The site on this target, a TetR-family regulatory protein from Planctomycetes bacterium Pla133, posed a mixed chemical problem. A binder had to satisfy the exposed backbone of an extended N-terminal segment while covering a helical surface where nonpolar side chains lay beside charged ones.

Target sequence: MPPAGWGCLDFRTRVLAQRVSAAPRALSMPRPRLDDSDLLTALEGIFRTHGFEGASVGRLVEATGLQRASLYHRFPGGKAQMATAVLTALHQGLVAQILAPLSGDGDLTSRVRAVAGRIDAFYAGGQRPCAIDTLSLGQPTQEVAAAIADTVETLVAGLAGAAREAGATPAAARRRAEEAFVRVEGALVLARASGETRAFKRVIKGLPALLVEGRVEL

The starting design, a 94-residue minibinder: MISEEEILRKISEYLLKKLGEGAEILAIRMKELSEDIVDVGVVSRFKGLIFLLTVRAIRDEKGEVTLRRLAVPYIYKDENVEEKAKEFFEEFDE

Modelled complex:
Amino acid sequence: MPPAGWGCLDFRTRVLAQRVSAAPRALSMPRPRLDDSDLLTALEGIFRTHGFEGASVGRLVEATGLQRASLYHRFPGGKAQMATAVLTALHQGLVAQILAPLSGDGDLTSRVRAVAGRIDAFYAGGQRPCAIDTLSLGQPTQEVAAAIADTVETLVAGLAGAAREAGATPAAARRRAEEAFVRVEGALVLARASGETRAFKRVIKGLPALLVEGRVEL
Amino acid sequence: MISEEEILRKISEYLLKKLGEGAEILAIRMKELSEDIVDVGVVSRFKGLIFLLTVRAIRDEKGEVTLRRLAVPYIYKDENVEEKAKEFFEEFDE
């Protein structure tokens, strides 16, 4: 049933109420399952640590606990398929876990602080490298490159949404969100190089001021 | 011509992959560029958030349709959706 009260839309628009769900399929061959979180977590760890090209078959086998034949049975498309599966899971987790507080109750600053806390936890307080960053190195396939871009753009769009809710113009909101992303990623590089997470913690603490108030200084 | 039904199926597959079970398509607007290329503005809902997406549906020589996202999505809290959809579709028409 289309939502009532959509009278501001014109005849060129199709108003729907269509839920998205997985269609049943005839069982034939095992397929990679995105809900196999232990497997995808192990693969993510290797890609996060070693990048796409450094994720050797030996490392993938060791991390997953699967024999080579079993691993490639689950991922017939090889490393590229594994990387895109990891990026798909990261994208879904980004929306479901990191951006989720934006939909919650409370004032905007508190919701943005909660998002910042989710980012902090995701990167283990600055100790964990960014899989998106490591997977972007080298020459990723077109499929992997598109998945990386999609995930980054979704994070930036979510942060920009918070800035727009605070009253920023679309252009200003985009700039604040990009700045936030740059600061988080740069702080992760600093933490890796220095062994100290002080800059990362400062960036996290400053995210509400940046996104909600537009304050550039920390 | 790419049918509306096939476009909706491909959008559903896209949203399931990117968001997960429980996403909703609330509204679409289509802009036909050719018999094989259609741009689609999509208003969707997932877990209290509204996602405003611009995608391009392309049919290849073998008749297979794929989607490509054309622009950074807008993401909002699930409030004032009609107004946000109107503004989005006005931008989409440009």
């Amino acid at each position: 049933m289309p939502p009532a009260g959509w009278g501001c839309l014109d005849f060129r628009t199709r108003v729907l109420a269509q839920r998205v769900s997985a269609a049943p399929r005839a069982l034939s061959m095992p397929r990679p399952r995105l809900d196999d979180s232990d497997l995808l977590t192990a693969l993510e760890g290797i890609f996060r640590t070693h990048g796409f090209e450094g994720a050797s078959v030996g490392r993938l086998v060791e991390a997953t606990g699967l024999q080579r034949a079993s691993l490639y049975h689950r991922f017939p498309g090889g490393k590229a398929q594994m990387a895109t599966a990891v990026l798909t899971a990261l994208h879904q987790g980004l929306v479901a876990q990191i951006l989720a507080p934006l939909s919650g109750d409370g004032d905007l600053t508190s919701r943005v602080r909660a998002v910042a806390g989710r980012i902090d936890a995701f990167y283990a307080g600055g100790q964990r490298p960014c899989a998106i960053d490591t997977l972007s190195l080298g020459q990723p396939t077109q499929e992997v490159a598109a998945a990386i871009a999609d995930t980054v753009e979704t994070l930036v769009a979510g942060l920009a949404g918070a800035a727009r809710e605070a009253g920023a113009t679309p252009a200003a909101a985009r700039r604040r969100a990009e700045e936030a992303f740059v600061r988080v990623e740069g702080a992760l590089v600093l933490a890796r190089a220095s062994g100290e997470t002080r800059a990362f913690k400062r960036v996290i603490k400053g995210l509400p001021a940046l996104l909600v108030e537009g304050r550039v200084e920390l | 011509m790419i049918s509306e039904e096939e476009i909706l199926r491909k959008i559903s597959e896209y949203l399931l992959k990117k968001l997960g079970e429980g996403a909703e398509i609330l509204a679409i607007r289509m802009k036909e560029l050719s018999e094989d290329i259609v741009d689609v503005g999509v208003v969707s809902r997932f877990k209290g958030l509204i996602f405003l997406l611009t995608v391009r549906a392309i049919r290849d020589e073998k008749g297979e349709v794929t989607l490509r996202r054309l622009a950074v999505p807008y993401i909002y809290k699930d409030e004032n959706v009609e107004e946000k959809a109107k503004e989005f579709f006005e931008e989409f028409d440009e």

Every structure and binding outcome described here was computed, and none was measured. Each mutant was built on the current lead, the best design up to that point.

## Position 46

Phe46Asn greatly lowered the predicted affinity relative to the starting design. In the binder's second strand, Phe46 had rested on target Val95, and the mutant could not be placed reliably. A small polar amide was probably a poor cover for this nonpolar patch.

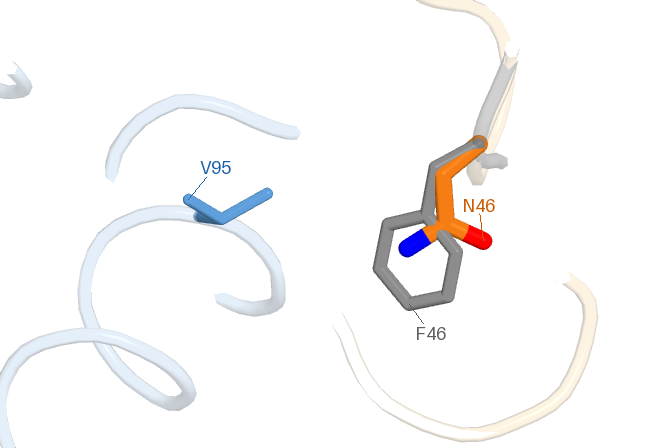
Phe46Asn overlaid on the earlier pose, with the old side chain gray, the new one orange and target Val95 blue. Each close-up shows one of several predicted models, with close polar atoms joined by dashes; a bond that most other predictions lack is treated as absent in the text.

## Position 25

The Ile25Gly mutant was predicted to bind far more weakly. Ile25, in the first strand, had paired its backbone with target Gln18 and packed against Gln18 and Val20. No dependable pose remained, plausibly because glycine both removed that packing and made the strand more flexible.

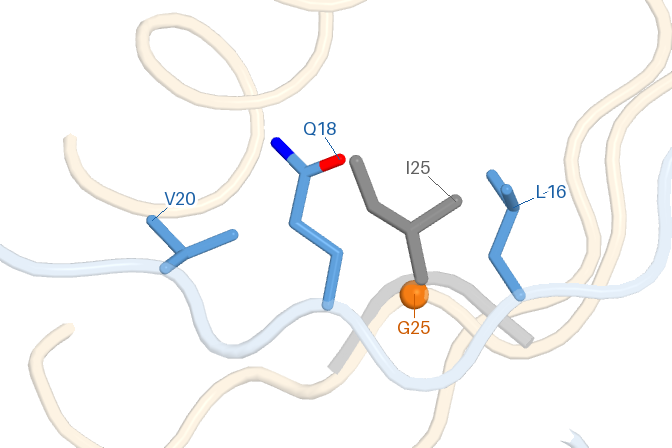
Ile25Gly on the earlier pose, with target Leu16, Gln18 and Val20.

## Position 72

Val72His tightened the binder's predicted hold. The loop valine had only packed against target Glu153, Ala157 and Arg174. Histidine gave up Ala157 but hydrogen-bonded to both charged residues, suggesting that a ring able to donate and accept hydrogen bonds suited them better. Although binder Arg69 lost its salt bridge to target Glu153, this mutant became the current lead.

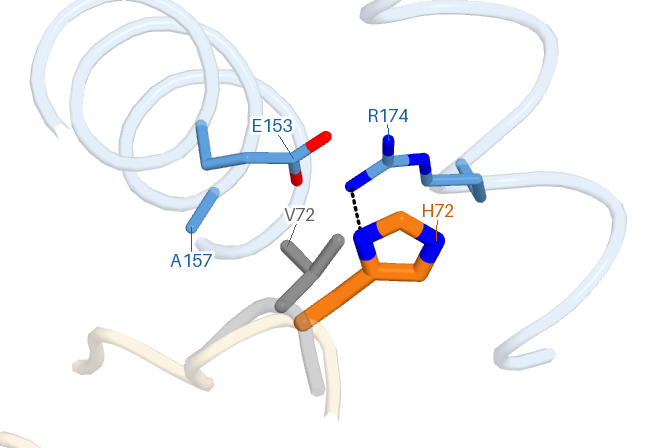
Val72His with target Glu153, Ala157 and Arg174.

## Positions 19 and 75

With Leu19Ile/Ile75Pro, predicted affinity fell sharply and no trustworthy complex emerged. Leu19, in the first helix, had contacted target Val95, while Ile75, in the fifth strand, had covered target Thr154, Ala157 and Gly158. Proline might have distorted that strand, but the swaps were not separated.

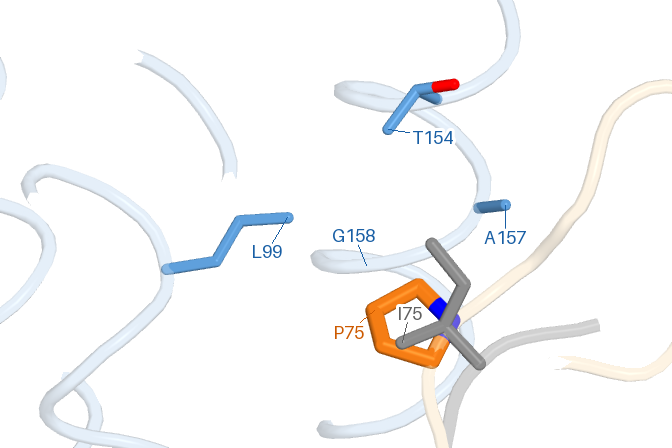
Ile75Pro on the earlier pose, with target Leu99, Thr154, Ala157 and Gly158.

## Positions 38 and 72

All told, Val38Ala/His72Val was predicted to bind much more weakly. Strand position 38 had no consistent target contact with either side chain, whereas restoring Val72 removed the hydrogen bonds to target Glu153 and Arg174. Their loss probably contributed, though the smaller Ala38 could also have loosened the binder's fold.

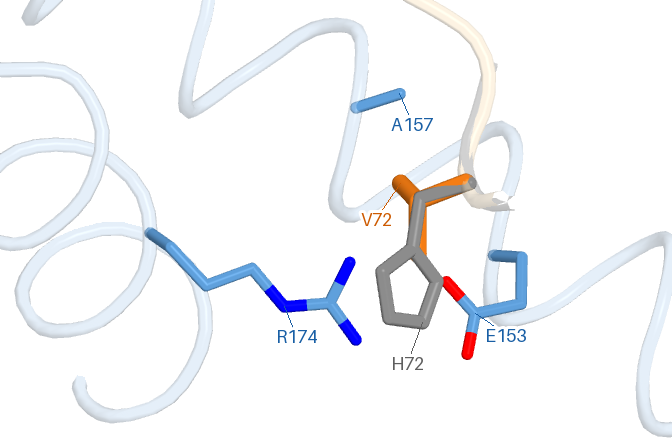
His72Val with target Glu153, Ala157 and Arg174.

## Position 4

Glu4Asp left the predicted hold about the same, so the lead stood. In the first helix, the shorter acid kept the salt bridge to target Arg14 but no longer packed against it. The pose shifted, and binder Ser12 lost its hydrogen bond to target Gln18 while binder Glu32 gained a salt bridge to target Arg12, changes that may have offset one another.

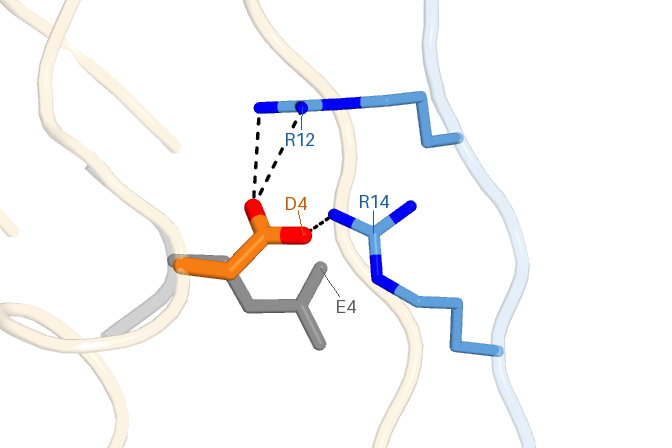
Glu4Asp with target Arg12 and Arg14.

## Positions 21 and 46

Glu21Ala/Phe46Leu neither raised nor lowered the predicted affinity appreciably and was not kept. Loop residue 21 lost its contacts with target Ser21 and Ala22, and Leu46 only grazed target Val95, although binder Leu49 gained packing on target Leu99. Set against the asparagine result, this suggested that position 46 needed nonpolar character more than an aromatic ring.

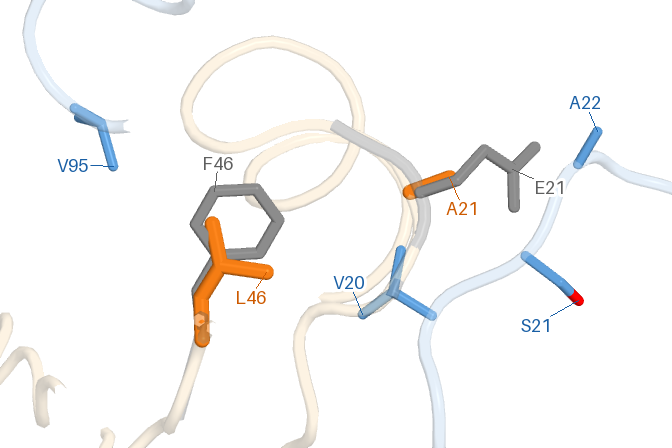
Glu21Ala/Phe46Leu with target Val20, Ser21, Ala22 and Val95.

## Positions 20 and 82

The Gly20Asp/Glu82Thr mutant was predicted to bind far more weakly, and its placement was uncertain. Loop residue Gly20 had brushed target Gln92, while Glu82, in the second helix, had packed on target Gly5 and Trp6 and hydrogen-bonded to the Trp6 backbone. Either lost loop flexibility or disturbed helix contacts could have been responsible.

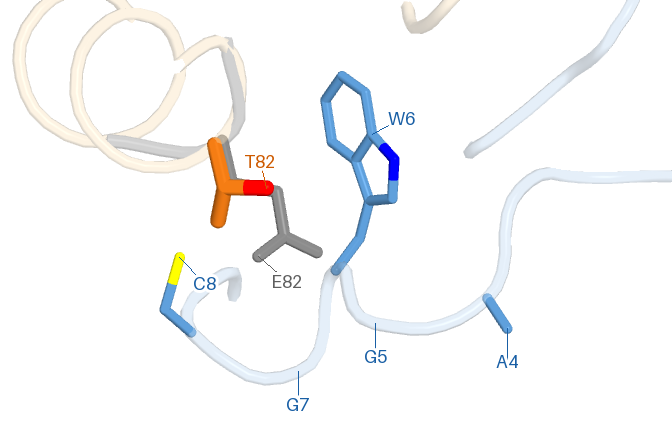
Glu82Thr on the earlier pose, with target Ala4 through Cys8.

## Positions 18 and 69

Lys18His/Arg69Gln loosened the predicted hold severely, leaving no credible pose. Lys18 in the first helix and Arg69 in the fourth strand had each formed a salt bridge with target Asp150. Largely neutral replacements would have left that acid without its partners, although neither swap was tested alone.

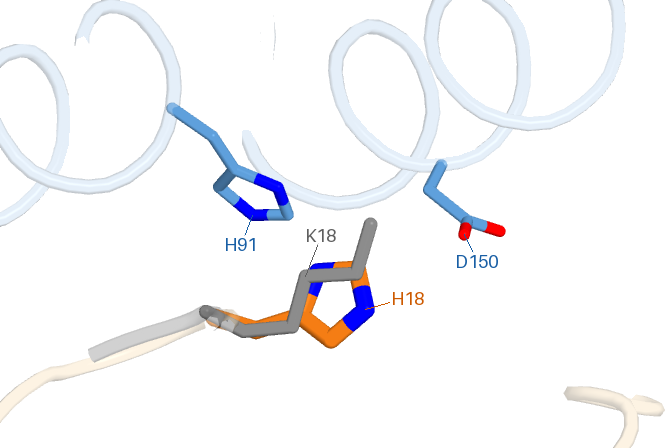
Lys18His with target His91 and Asp150.

## Position 48

Gly48Glu greatly lowered the predicted affinity, and the binder could not be positioned with confidence. The glycine's faint contact with target Ser103 did not explain so large a loss. The loop may have required a backbone conformation that only glycine adopts readily.

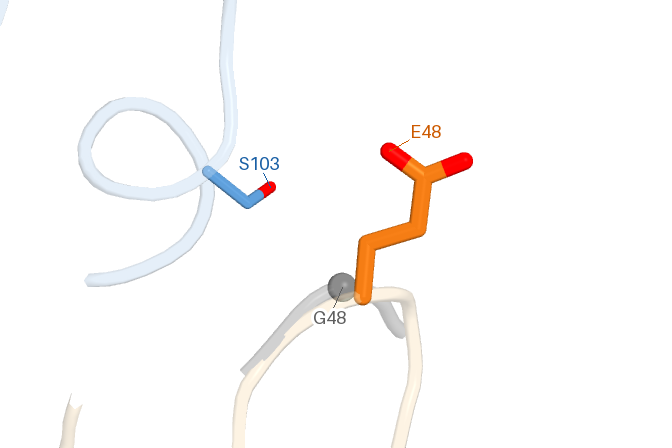
Gly48Glu with target Ser103.

## Positions 9 and 82

Arg9Glu/Glu82Pro was predicted to bind more strongly and became the current lead. Position 9, in the first helix, had no lasting target contact before or after. Pro82 kept the packing on target Gly5 and Trp6 but lost the hydrogen bond, so the contacts did not account for the gain. Altered charge or a stiffer start to the second helix might have helped.

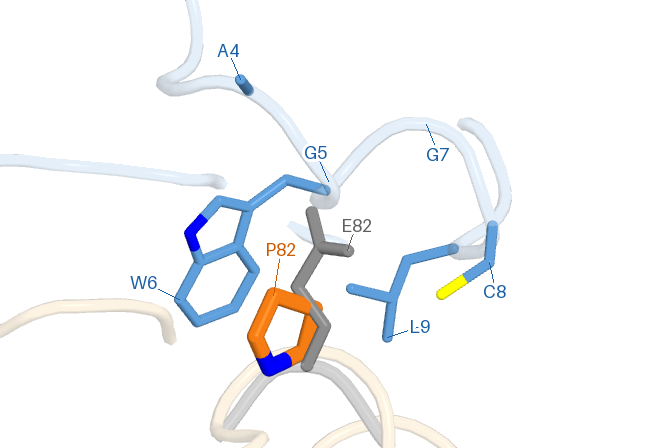
Glu82Pro with target Ala4 through Leu9.

## Position 82

Pro82Lys made the predicted hold neither tighter nor looser, and proline was retained. Lysine made no stable target contact, so this position's packing on target Gly5 and Trp6 appeared dispensable. Proline itself was therefore unlikely to explain the preceding gain.

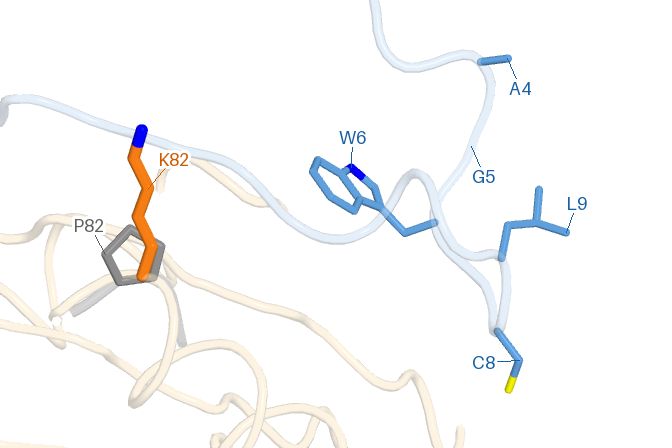
Pro82Lys with target Ala4, Gly5, Trp6, Cys8 and Leu9.

## Positions 43 and 75

Predicted affinity dropped steeply with Val43Pro/Ile75Leu, which gave no reliable complex. Val43 had scarcely reached target Trp6, but proline there would have removed a backbone hydrogen-bond donor from the second strand. Leucine might also have fitted target Thr154, Ala157 and Gly158 less well than isoleucine, leaving the cause unresolved.

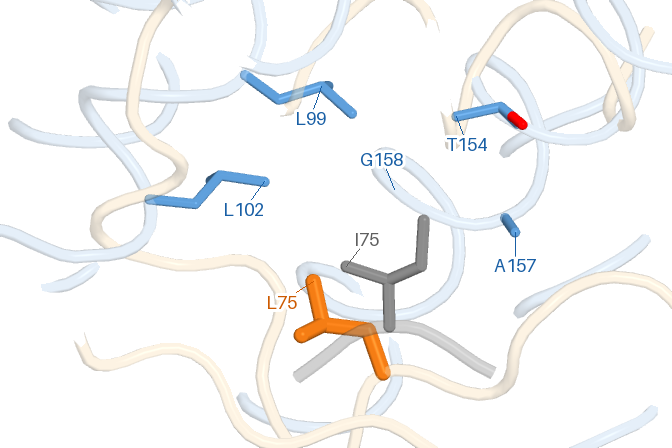
Ile75Leu on the earlier pose, with target Leu99, Leu102, Thr154, Ala157 and Gly158.

## Position 86

The Lys86Leu mutant was predicted to bind much as the lead did and was set aside. Both side chains packed from the second helix onto target Cys8 and Leu9, suggesting that lysine served here through its hydrocarbon portion.

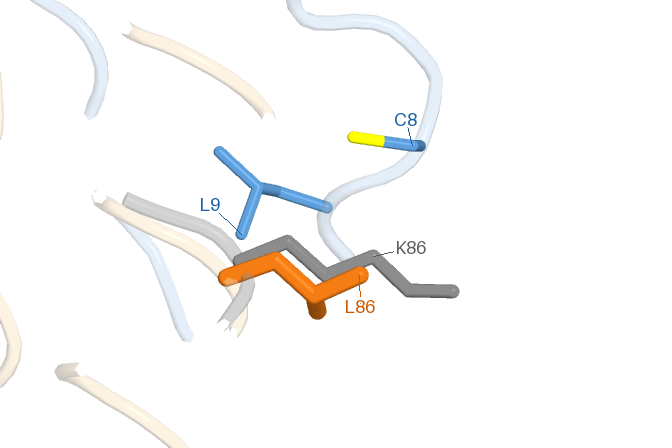
Lys86Leu with target Cys8 and Leu9.

## Position 49

Leu49Ile made the predicted hold far looser. In the third strand, Leu49 had nestled against target Leu99, Leu102 and Ser103, and its isomer yielded no convincing pose. Since size and polarity were preserved, branching closer to the backbone probably spoiled the fit.

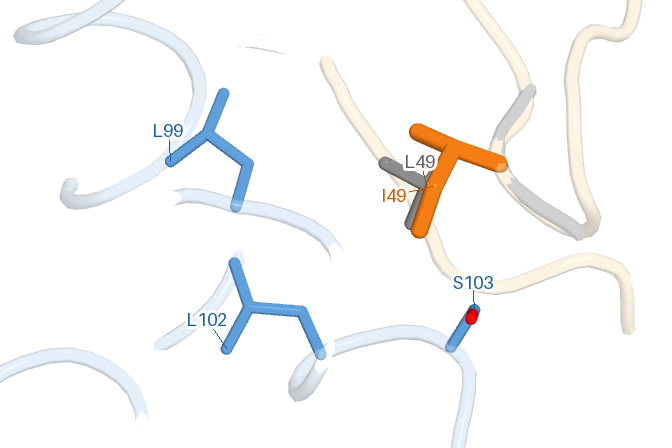
Leu49Ile on the earlier pose, with target Leu99, Leu102 and Ser103.

## Position 72 again

His72Val, made alone, lowered the predicted affinity. Valine packed only on target Arg174 and could not replace histidine's hydrogen bonds to that residue and Glu153. The decline was smaller than when Val38Ala accompanied it, hinting that Val38 also mattered, although the lead had since changed.

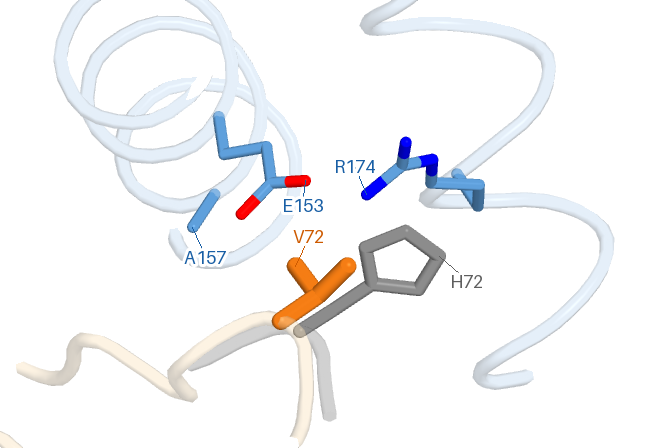
His72Val with target Glu153, Ala157 and Arg174.

## Positions 19 and 73

All told, Leu19Ile/Pro73Met was predicted to bind far more strongly, and it became the current lead. Ile19 only skimmed target Gln92 and Val95. Loop residue Met73 kept the packing on target Ala157 and added a backbone hydrogen bond to Glu153, plausibly through the amide hydrogen that proline lacks. Binder Phe46 also reached target Ala96, and binder Glu87 formed a salt bridge with target Arg164. Neither swap could be credited alone, but Ile19's presence here pointed to Ile75Pro as the likelier cause of that earlier loss.

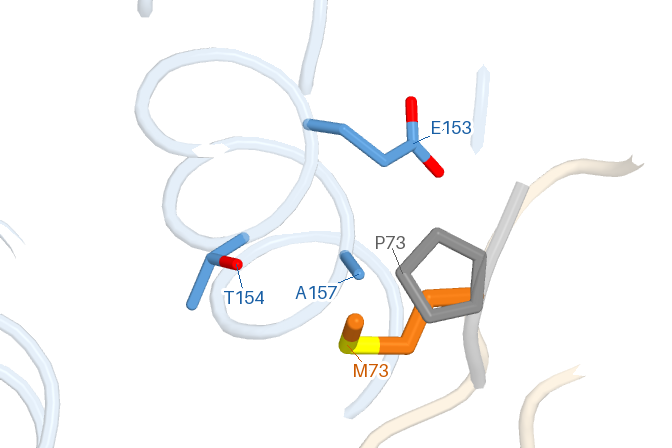
Pro73Met with target Glu153, Thr154 and Ala157.

## Positions 20 and 49

Gly20Ser/Leu49Pro greatly loosened the predicted hold, and no pose could be trusted. Gly20 had lightly touched target Gln92, while Leu49 had packed on target Leu99, Leu102 and Ser103. Given that even isoleucine was poorly tolerated at position 49, proline seemed a sufficient explanation, though serine may have contributed.

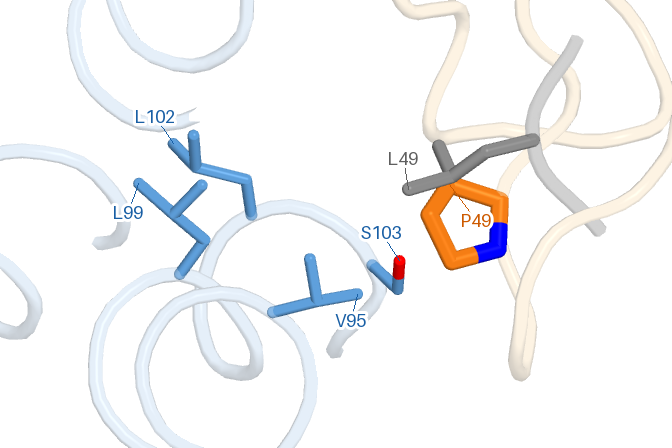
Leu49Pro with target Val95, Leu99, Leu102 and Ser103.

## What the predictions favored

The best design carried Arg9Glu/Leu19Ile/Val72His/Pro73Met/Glu82Pro. Its interface was modelled with confidence, and it was predicted to bind far more strongly than the starting design.

Final sequence: MISEEEILEKISEYLLKKIGEGAEILAIRMKELSEDIVDVGVVSRFKGLIFLLTVRAIRDEKGEVTLRRLAHMYIYKDENVPEKAKEFFEEFDE

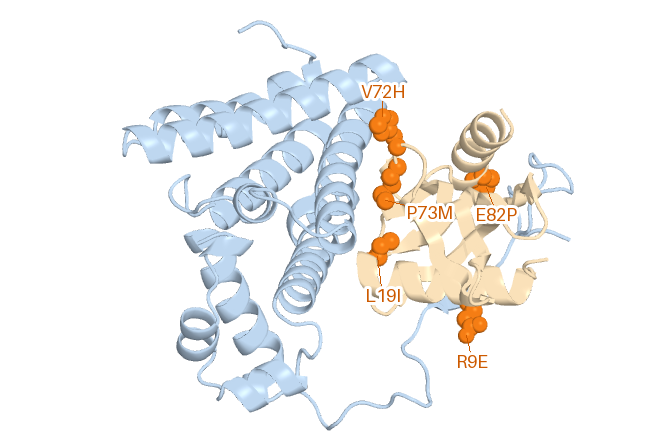
The final complex, with the target pale blue, the binder pale orange and side chains that differ from the start as orange spheres.

The predictions favored a first strand paired with the backbone of target Arg14, Leu16, Gln18 and Val20, with isoleucine over glycine at binder position 25. Against target Val95 they favored a nonpolar residue at 46, and against target Leu99 and Leu102, leucine at 49. The charged part of the site was best met by histidine at binder position 72, bridging target Glu153 and Arg174. Support came only from paired swaps for an available backbone amide at 73, isoleucine at 75, and positive charges at 18 and 69 facing target Asp150.

Binder positions 4, 21, 82 and 86 allowed some latitude. The changes to avoid were a polar residue at 46, altered branching at 49, loss of hydrogen bonding at 72 and replacement of Gly48. Less certainly, the predictions also argued against replacing Gly20 or placing proline within the binder's strands.